Student: How does a binder grip an exposed strand, with backbone groups to pair, hydrophobic side chains beside it and a charged tail beyond? That is the problem posed by this archaeal AsnC/Lrp transcription regulator ligand binding domain-containing protein.

The target is: MPAAIVLVSCDVGKEDSVADELCSMQGVENVAIVYGAYDLVVKLSAETLEGLEGLIIRKLRMLPGIRTTVTLMVSRECPVR

The starting 64-residue minibinder is: MKRYSVVVWARDKDGNEHWIVVPPEPMDEEDIEKESEEAIRRREEILGDNIEEMWLIIAEKVDN

Modelled complex:
């Protein structure tokens, strides 16, 4: 399945509310609050690339409290252990 | 040159998740291999035998 990792920067104090919204969104596999240059790491998947792009552009990016996003399209996934 | 991020996700034996996300930067195949090996090694050094599951993810930046 096509998958993406989206790095999210939130407005101050919006990290928890954005994470909660993302956790309930269909197509979101994982949401993590992180430290560093970004506030959240979000993994998403969809049955098609078009569905994946629509999920990111029309749903994720439209959430209130998101300041910026960086979209990373998954090219490889492999278990290490 | 395309920009890639090397990502390592791990779940420890207590069920906690650990993410490493290397910021995206220009990489060829050799760079990706090197960054992947280093990211895995660093996570193994930190978590050791406490790792239950670990995945390597290579992802291409598409937002500019």

Tutor: The binder's third strand pairs with the target between Thr71 and Arg81, while its other strands cover the neighboring sheet. All structures here are computed, so read every effect on binding as a prediction rather than a measurement. Each variant edits the incumbent, the best binder so far.

Student: In the third strand, Ala59 rests on target Leu72, while loop residue Asp63 has no steady partner. After A59M and D63Y, how well is this binder expected to bind?

Tutor: Probably far less well. Met59 reaches target Ile5, Leu72, Met73 and Val74, and Tyr63 stays free, but binder Ser5, Pro24 and Glu29 lose contacts. The extra bulk may wedge the surfaces apart.

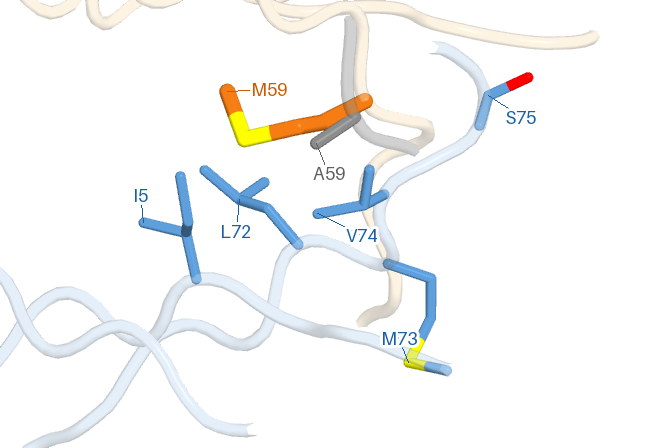
A59M is shown with target Ile5, Leu72, Met73 and Val74, the old side chain gray, the new orange and the target blue. Throughout, dashed lines are the polar contacts of just the one model drawn; the discussion ignores those that don't recur across predictions.

Student: Helix residue Glu35 has no steady contact, and third-strand Trp55 lies against target Glu77, Cys78 and Pro79. Gain, loss or no change from E35K and W55R?

Tutor: No change is predicted, so the incumbent stays. Lys35 is free, and Arg55 forms a salt bridge with target Glu77, perhaps offsetting the ring's lost packing.

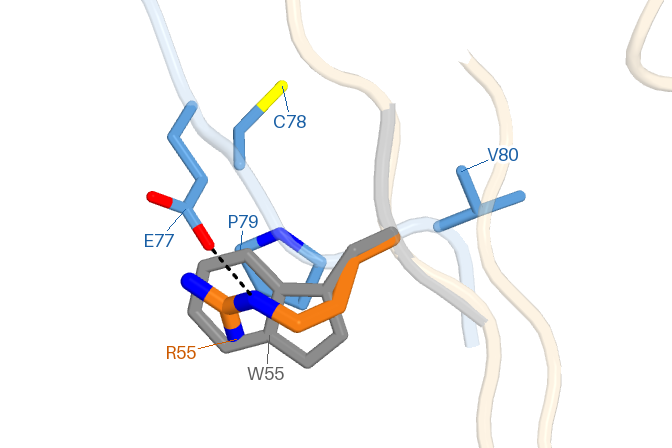
W55R is shown with target Glu77, Cys78 and Pro79.

Student: Third-strand Leu56 pairs with target Cys78, and Ile58 with target Ser75 and Arg76. Is the L56E, I58L variant predicted to be the better binder?

Tutor: No, predicted worse. The pairing survives, but position 58 loses an additional hydrogen bond to target Ser75, and binder Gly48 loses one to target Arg81. Both replacements may favor a strand less.

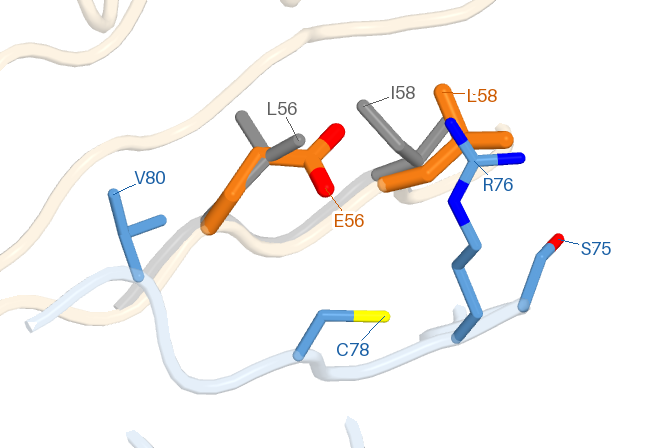
I58L and L56E are shown with target Ser75, Arg76 and Cys78.

Student: First-strand Val7 touches target Ile5, and helix residue Glu44 grazes target Val80 and Arg81. Rate V7F with E44R as positive, negative or null for predicted affinity.

Tutor: Positive, most likely, and this becomes the incumbent. Phe7 spans target Ile5 and Leu7, while Arg44 hydrogen-bonds to the backbone of target Arg81, which binder Gly48 and Ile51 release. Fuller hydrophobic cover, the new bond or both could be responsible.

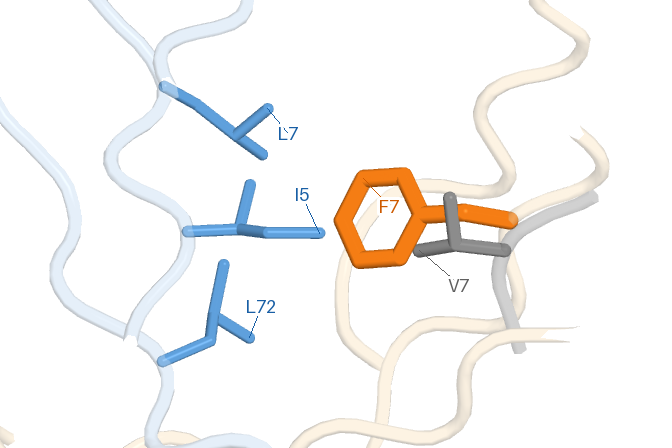
V7F is shown with target Ile5, Leu7 and Leu72.

Student: Helix residue Ile32 brushes target Arg76, and Ala59 now meets target Leu72 and Val74. Is the I32G, A59S variant predicted to give tighter binding, and so worth synthesizing?

Tutor: No, it is predicted to bind far worse. No reliable bound arrangement emerges. Glycine may loosen the helix, and serine's hydroxyl may suit those nonpolar neighbors poorly.

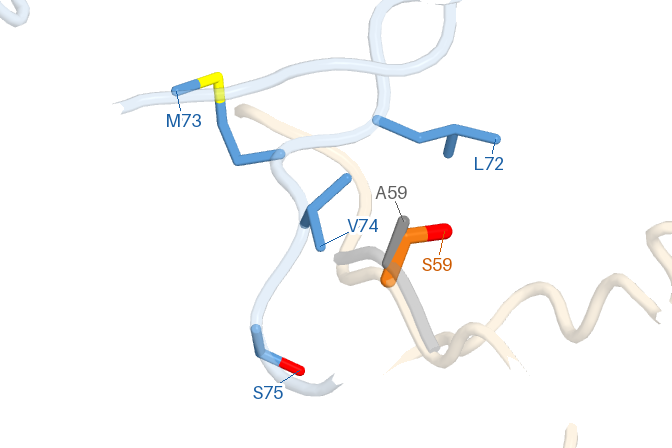
A59S is shown with target Leu72, Met73 and Val74.

Student: Loop residue Pro24 touches target Leu72, and third-strand Glu60 pairs with target Met73. How well is the binder expected to bind after P24I and E60R?

Tutor: Probably much less well. Arg60 keeps the pairing, but Ile24 meets target Tyr38 instead, and binder Val21 leaves target Leu7. Proline's rigidity may help shape the loop.

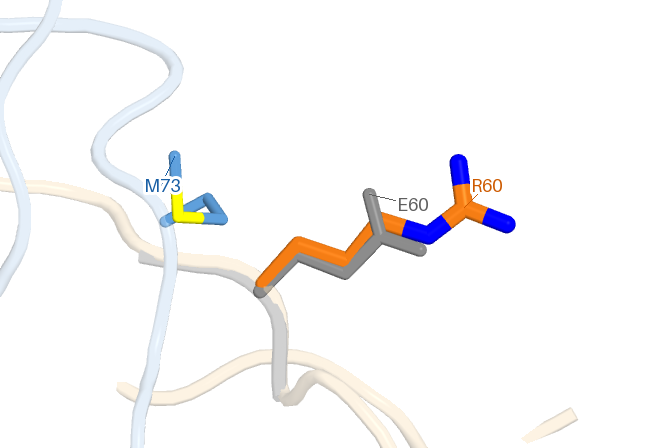
E60R is shown with target Met73.

Student: Binder Arg44 bonds to target Arg81, and Leu56 both pairs and packs with target Cys78. Gain, loss or no change from R44N and L56G?

Tutor: A large predicted loss, with no dependable placement on the target. Asparagine may be too short to reach the tail, and glycine may make the strand too flexible.

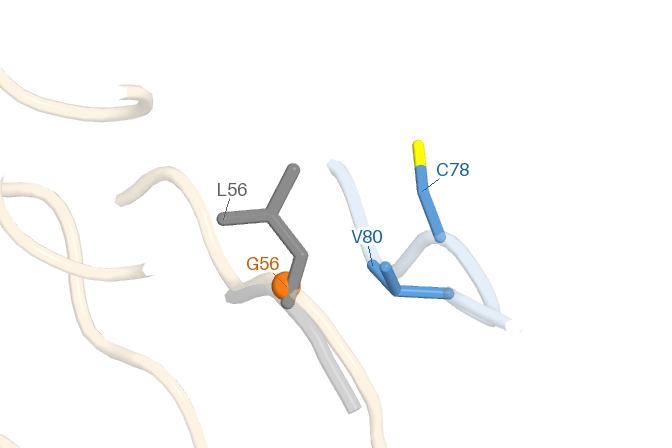
L56G is shown with target Cys78 and Val80.

Student: Helix residue Glu29 forms a salt bridge with target Arg76, and Ala59 faces target Leu72 and Val74. Is the E29Q, A59F variant predicted to bind better?

Tutor: No, predicted far worse, and the complex is too uncertain to read contacts from. Glutamine removes the bridge's charge, and phenylalanine plausibly overfills the space available to alanine.

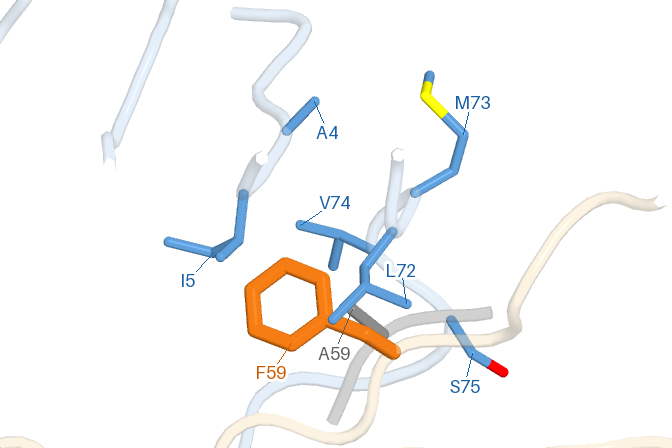
A59F is shown with target Ile5, Leu72 and Val74.

Student: First-strand Tyr4 skims target Ser75, and Glu60 pairs with target Met73. Is Y4H with E60M positive, negative or null for predicted affinity?

Tutor: Strongly negative, most likely. His4 has no steady partner. Met60 keeps the pairing and adds contact with target Ser75, but binder Val21 and Pro24 lose packing, suggesting that the sheet sits differently.

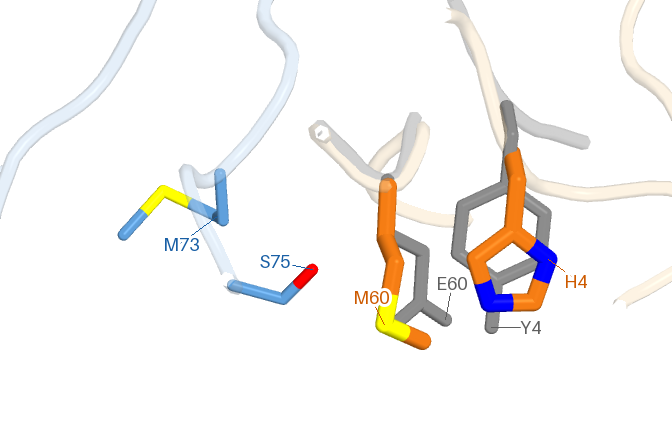
E60M and Y4H are shown with target Met73 and Ser75.

Student: Binder Glu29 and Arg44 hold target Arg76 and Arg81, respectively. Is the E29M, R44S variant worth making, judging by its predicted binding?

Tutor: No, it is expected to bind far worse. Met29 disengages, and Ser44 only grazes target Arg81. Losing both polar links from the helix is the likely cost.

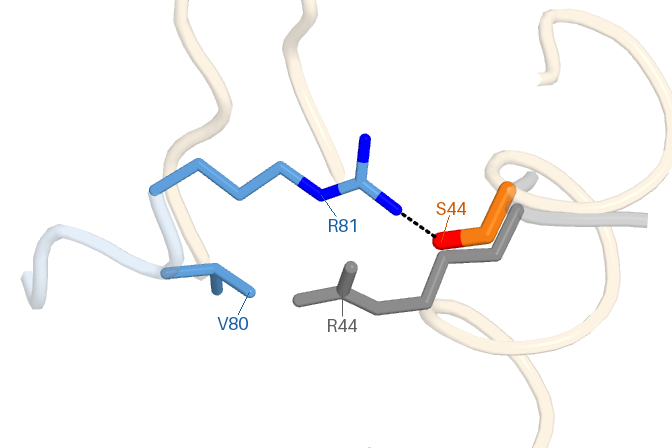
R44S is shown with target Val80 and Arg81.

Student: Third-strand Lys61 leans on target Val70, and Arg44 bonds to the target's tail. After R44Q and K61R, how well is the binder predicted to bind?

Tutor: Probably far less well. Binder Arg61 still touches target Val70, but Gln44 misses the hydrogen bond, and binder Val21, Pro24 and Leu56 lose packing. Glutamine may lack the reach.

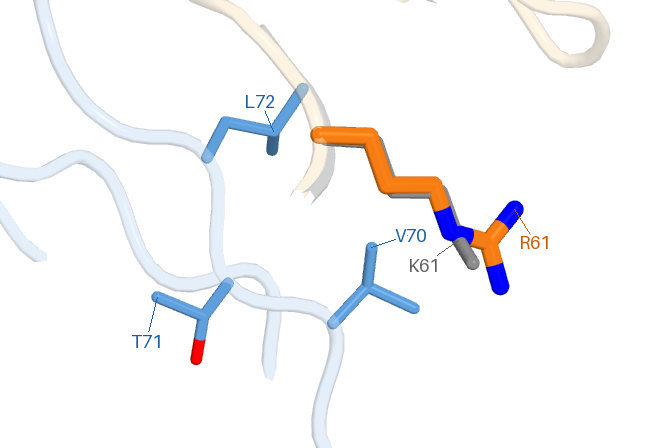
K61R is shown with target Val70, Thr71 and Leu72.

Student: The incumbent's Asp63 forms a salt bridge with target Arg61, and its Arg44 bonds to target Arg81. Gain, loss or no change from R44K and D63E?

Tutor: A large loss is predicted. Both interactions disappear although the charges are preserved. Lysine lacks arginine's broad hydrogen-bonding group, and glutamate is longer than aspartate, so geometry probably matters.

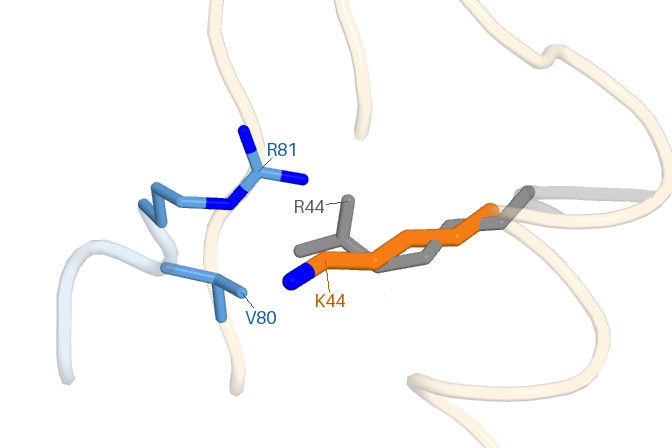
R44K is shown with target Val80 and Arg81.

Student: Third-strand Ile57 nestles among target Ile5, Lys43 and Val74, and Glu60 pairs with target Met73. Is the I57V, E60I variant predicted to be the better binder?

Tutor: No, predicted far worse. Val57 trades target Lys43 for Glu77, Ile60 adds target Ser75, and binder Val21, Pro24 and Leu56 lose packing. Valine may underfill its site, though replacing Glu60 could matter as much.

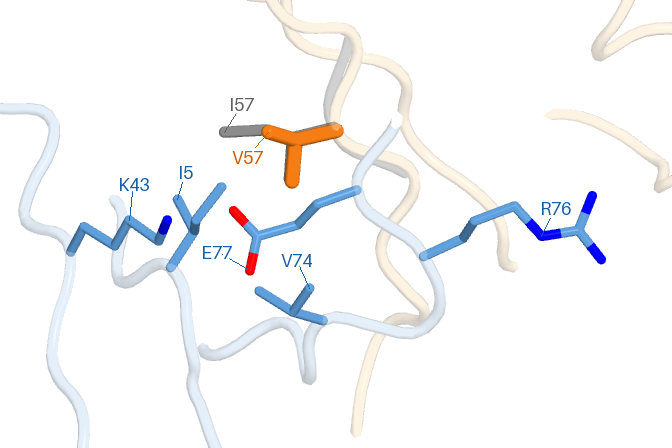
I57V is shown with target Ile5, Lys43, Val74 and Glu77.

Student: Helix residue Arg43 has no steady partner, and Lys61 touches target Val70. Rate R43M with K61V as positive, negative or null for predicted affinity.

Tutor: Positive, most likely, and both edits join the incumbent. Val61 covers target Val70 and Leu72, while binder Pro24 shifts to target Leu7 and Tyr38. A strand-favoring, nonpolar valine plausibly suits this patch. Met43 makes no steady contact but could contribute indirectly.

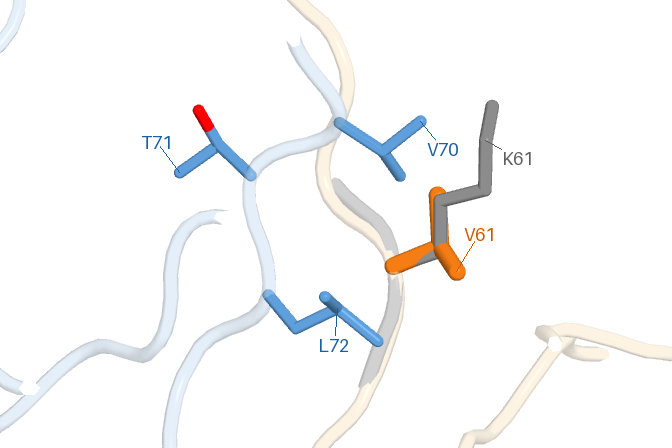
K61V is shown with target Val70, Thr71 and Leu72.

Student: Binder Tyr4 grazes target Leu72 and Ser75, and terminal Asn64 grazes target Arg61. Is the Y4F, N64R variant worth synthesizing on the strength of its predicted affinity?

Tutor: Probably not; predicted binding looks unchanged, so the incumbent stays. Phe4 remains peripheral. Arg64 meets target Ile57, Arg61 and Thr71, hydrogen-bonding to the last, but repulsion from target Arg61 may cancel the benefit.

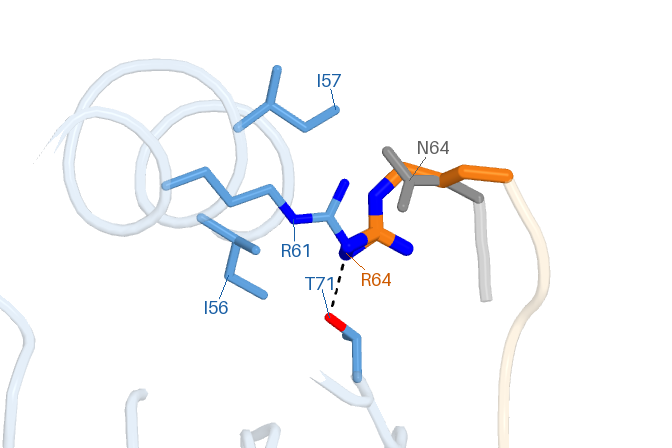
N64R is shown with target Ile57, Arg61 and Thr71.

Student: Binder Phe7 now covers target Ile5, Leu7 and Val41, and Ile32 brushes target Arg76. After F7M and I32E, how well is the binder expected to bind?

Tutor: Probably far less well. Glu32 gains a salt bridge with target Arg76, but Met7 touches target Ile5 and Leu72, abandoning Leu7 and Val41. Binder Trp19 and Ile57 also lose contacts, so the ring may support the surrounding packing.

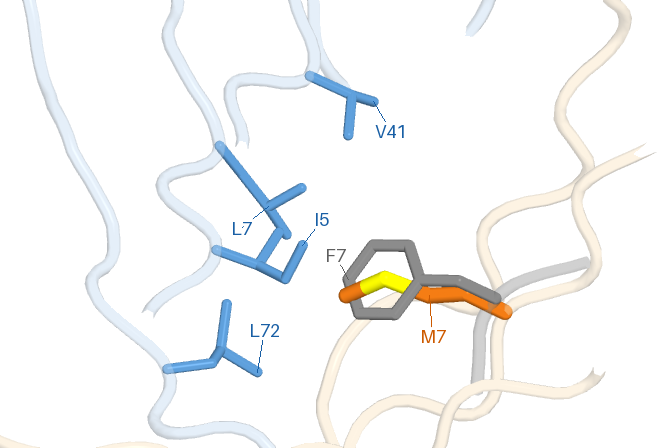
F7M is shown with target Ile5, Leu7, Val41 and Leu72.

Student: Binder Ile58 pairs with target Ser75 and Arg76, and Tyr4 skims target Leu72 and Ser75. Gain, loss or no change from Y4F and I58V?

Tutor: No change is predicted, and neither edit is kept. Phe4 stays marginal, and Val58 preserves isoleucine's contacts, perhaps because both branch near the backbone and favor strands.

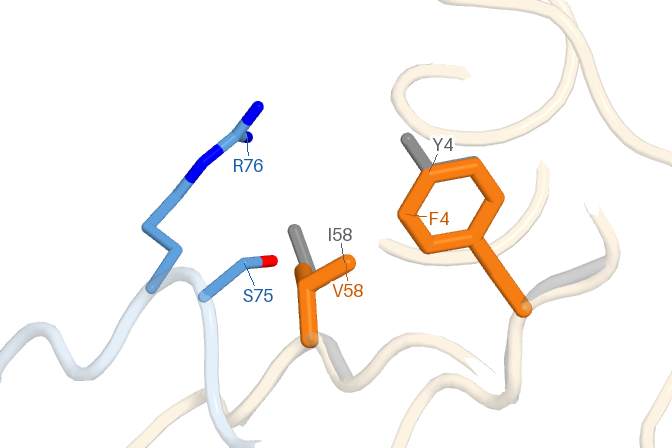
I58V and Y4F are shown with target Ser75 and Arg76.

Student: Which design comes out best overall?

Tutor: The one carrying V7F, R43M, E44R and K61V. It is predicted to bind far better than the start, with a confidently modeled interface.

Its sequence is: MKRYSVFVWARDKDGNEHWIVVPPEPMDEEDIEKESEEAIRRMREILGDNIEEMWLIIAEVVDN

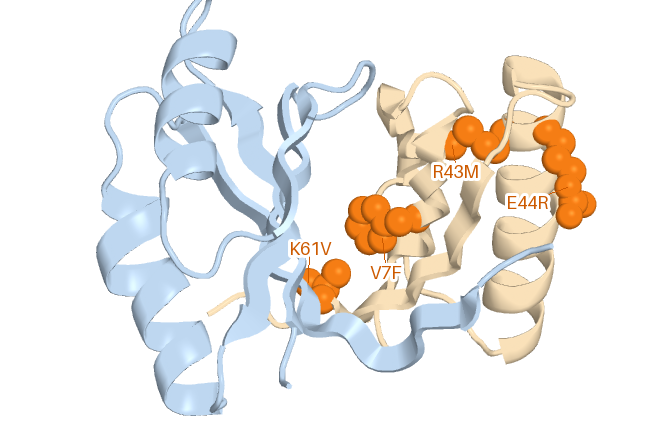
The final complex shows the target in pale blue and the binder in pale orange, with changed side chains as orange spheres.

Student: What does this target want from a binder?

Tutor: The predictions favor a strand that pairs with the target through binder positions 54, 56, 58, 60 and 62. Alongside it they favor fitted hydrophobic side chains: aromatic Phe7 over target Ile5, Leu7 and Val41, Trp19 over target Ala32 and Val41, Ile57 against target Val74, little Ala59 against target Leu72, and Val61 across target Val70 and Leu72. From the helix, they favor Glu29 opposite target Arg76 and Arg44 reaching the backbone of target Arg81.

Because the edits come in pairs, individual preferences remain inferences. Still, the predictions argue against enlarging binder Ala59, putting glycine in the helix or pairing strand, and replacing Arg44, even with lysine. They also favor keeping binder Glu60, which its backbone contact does not explain, and discourage adding a salt bridge at the expense of the central hydrophobic packing.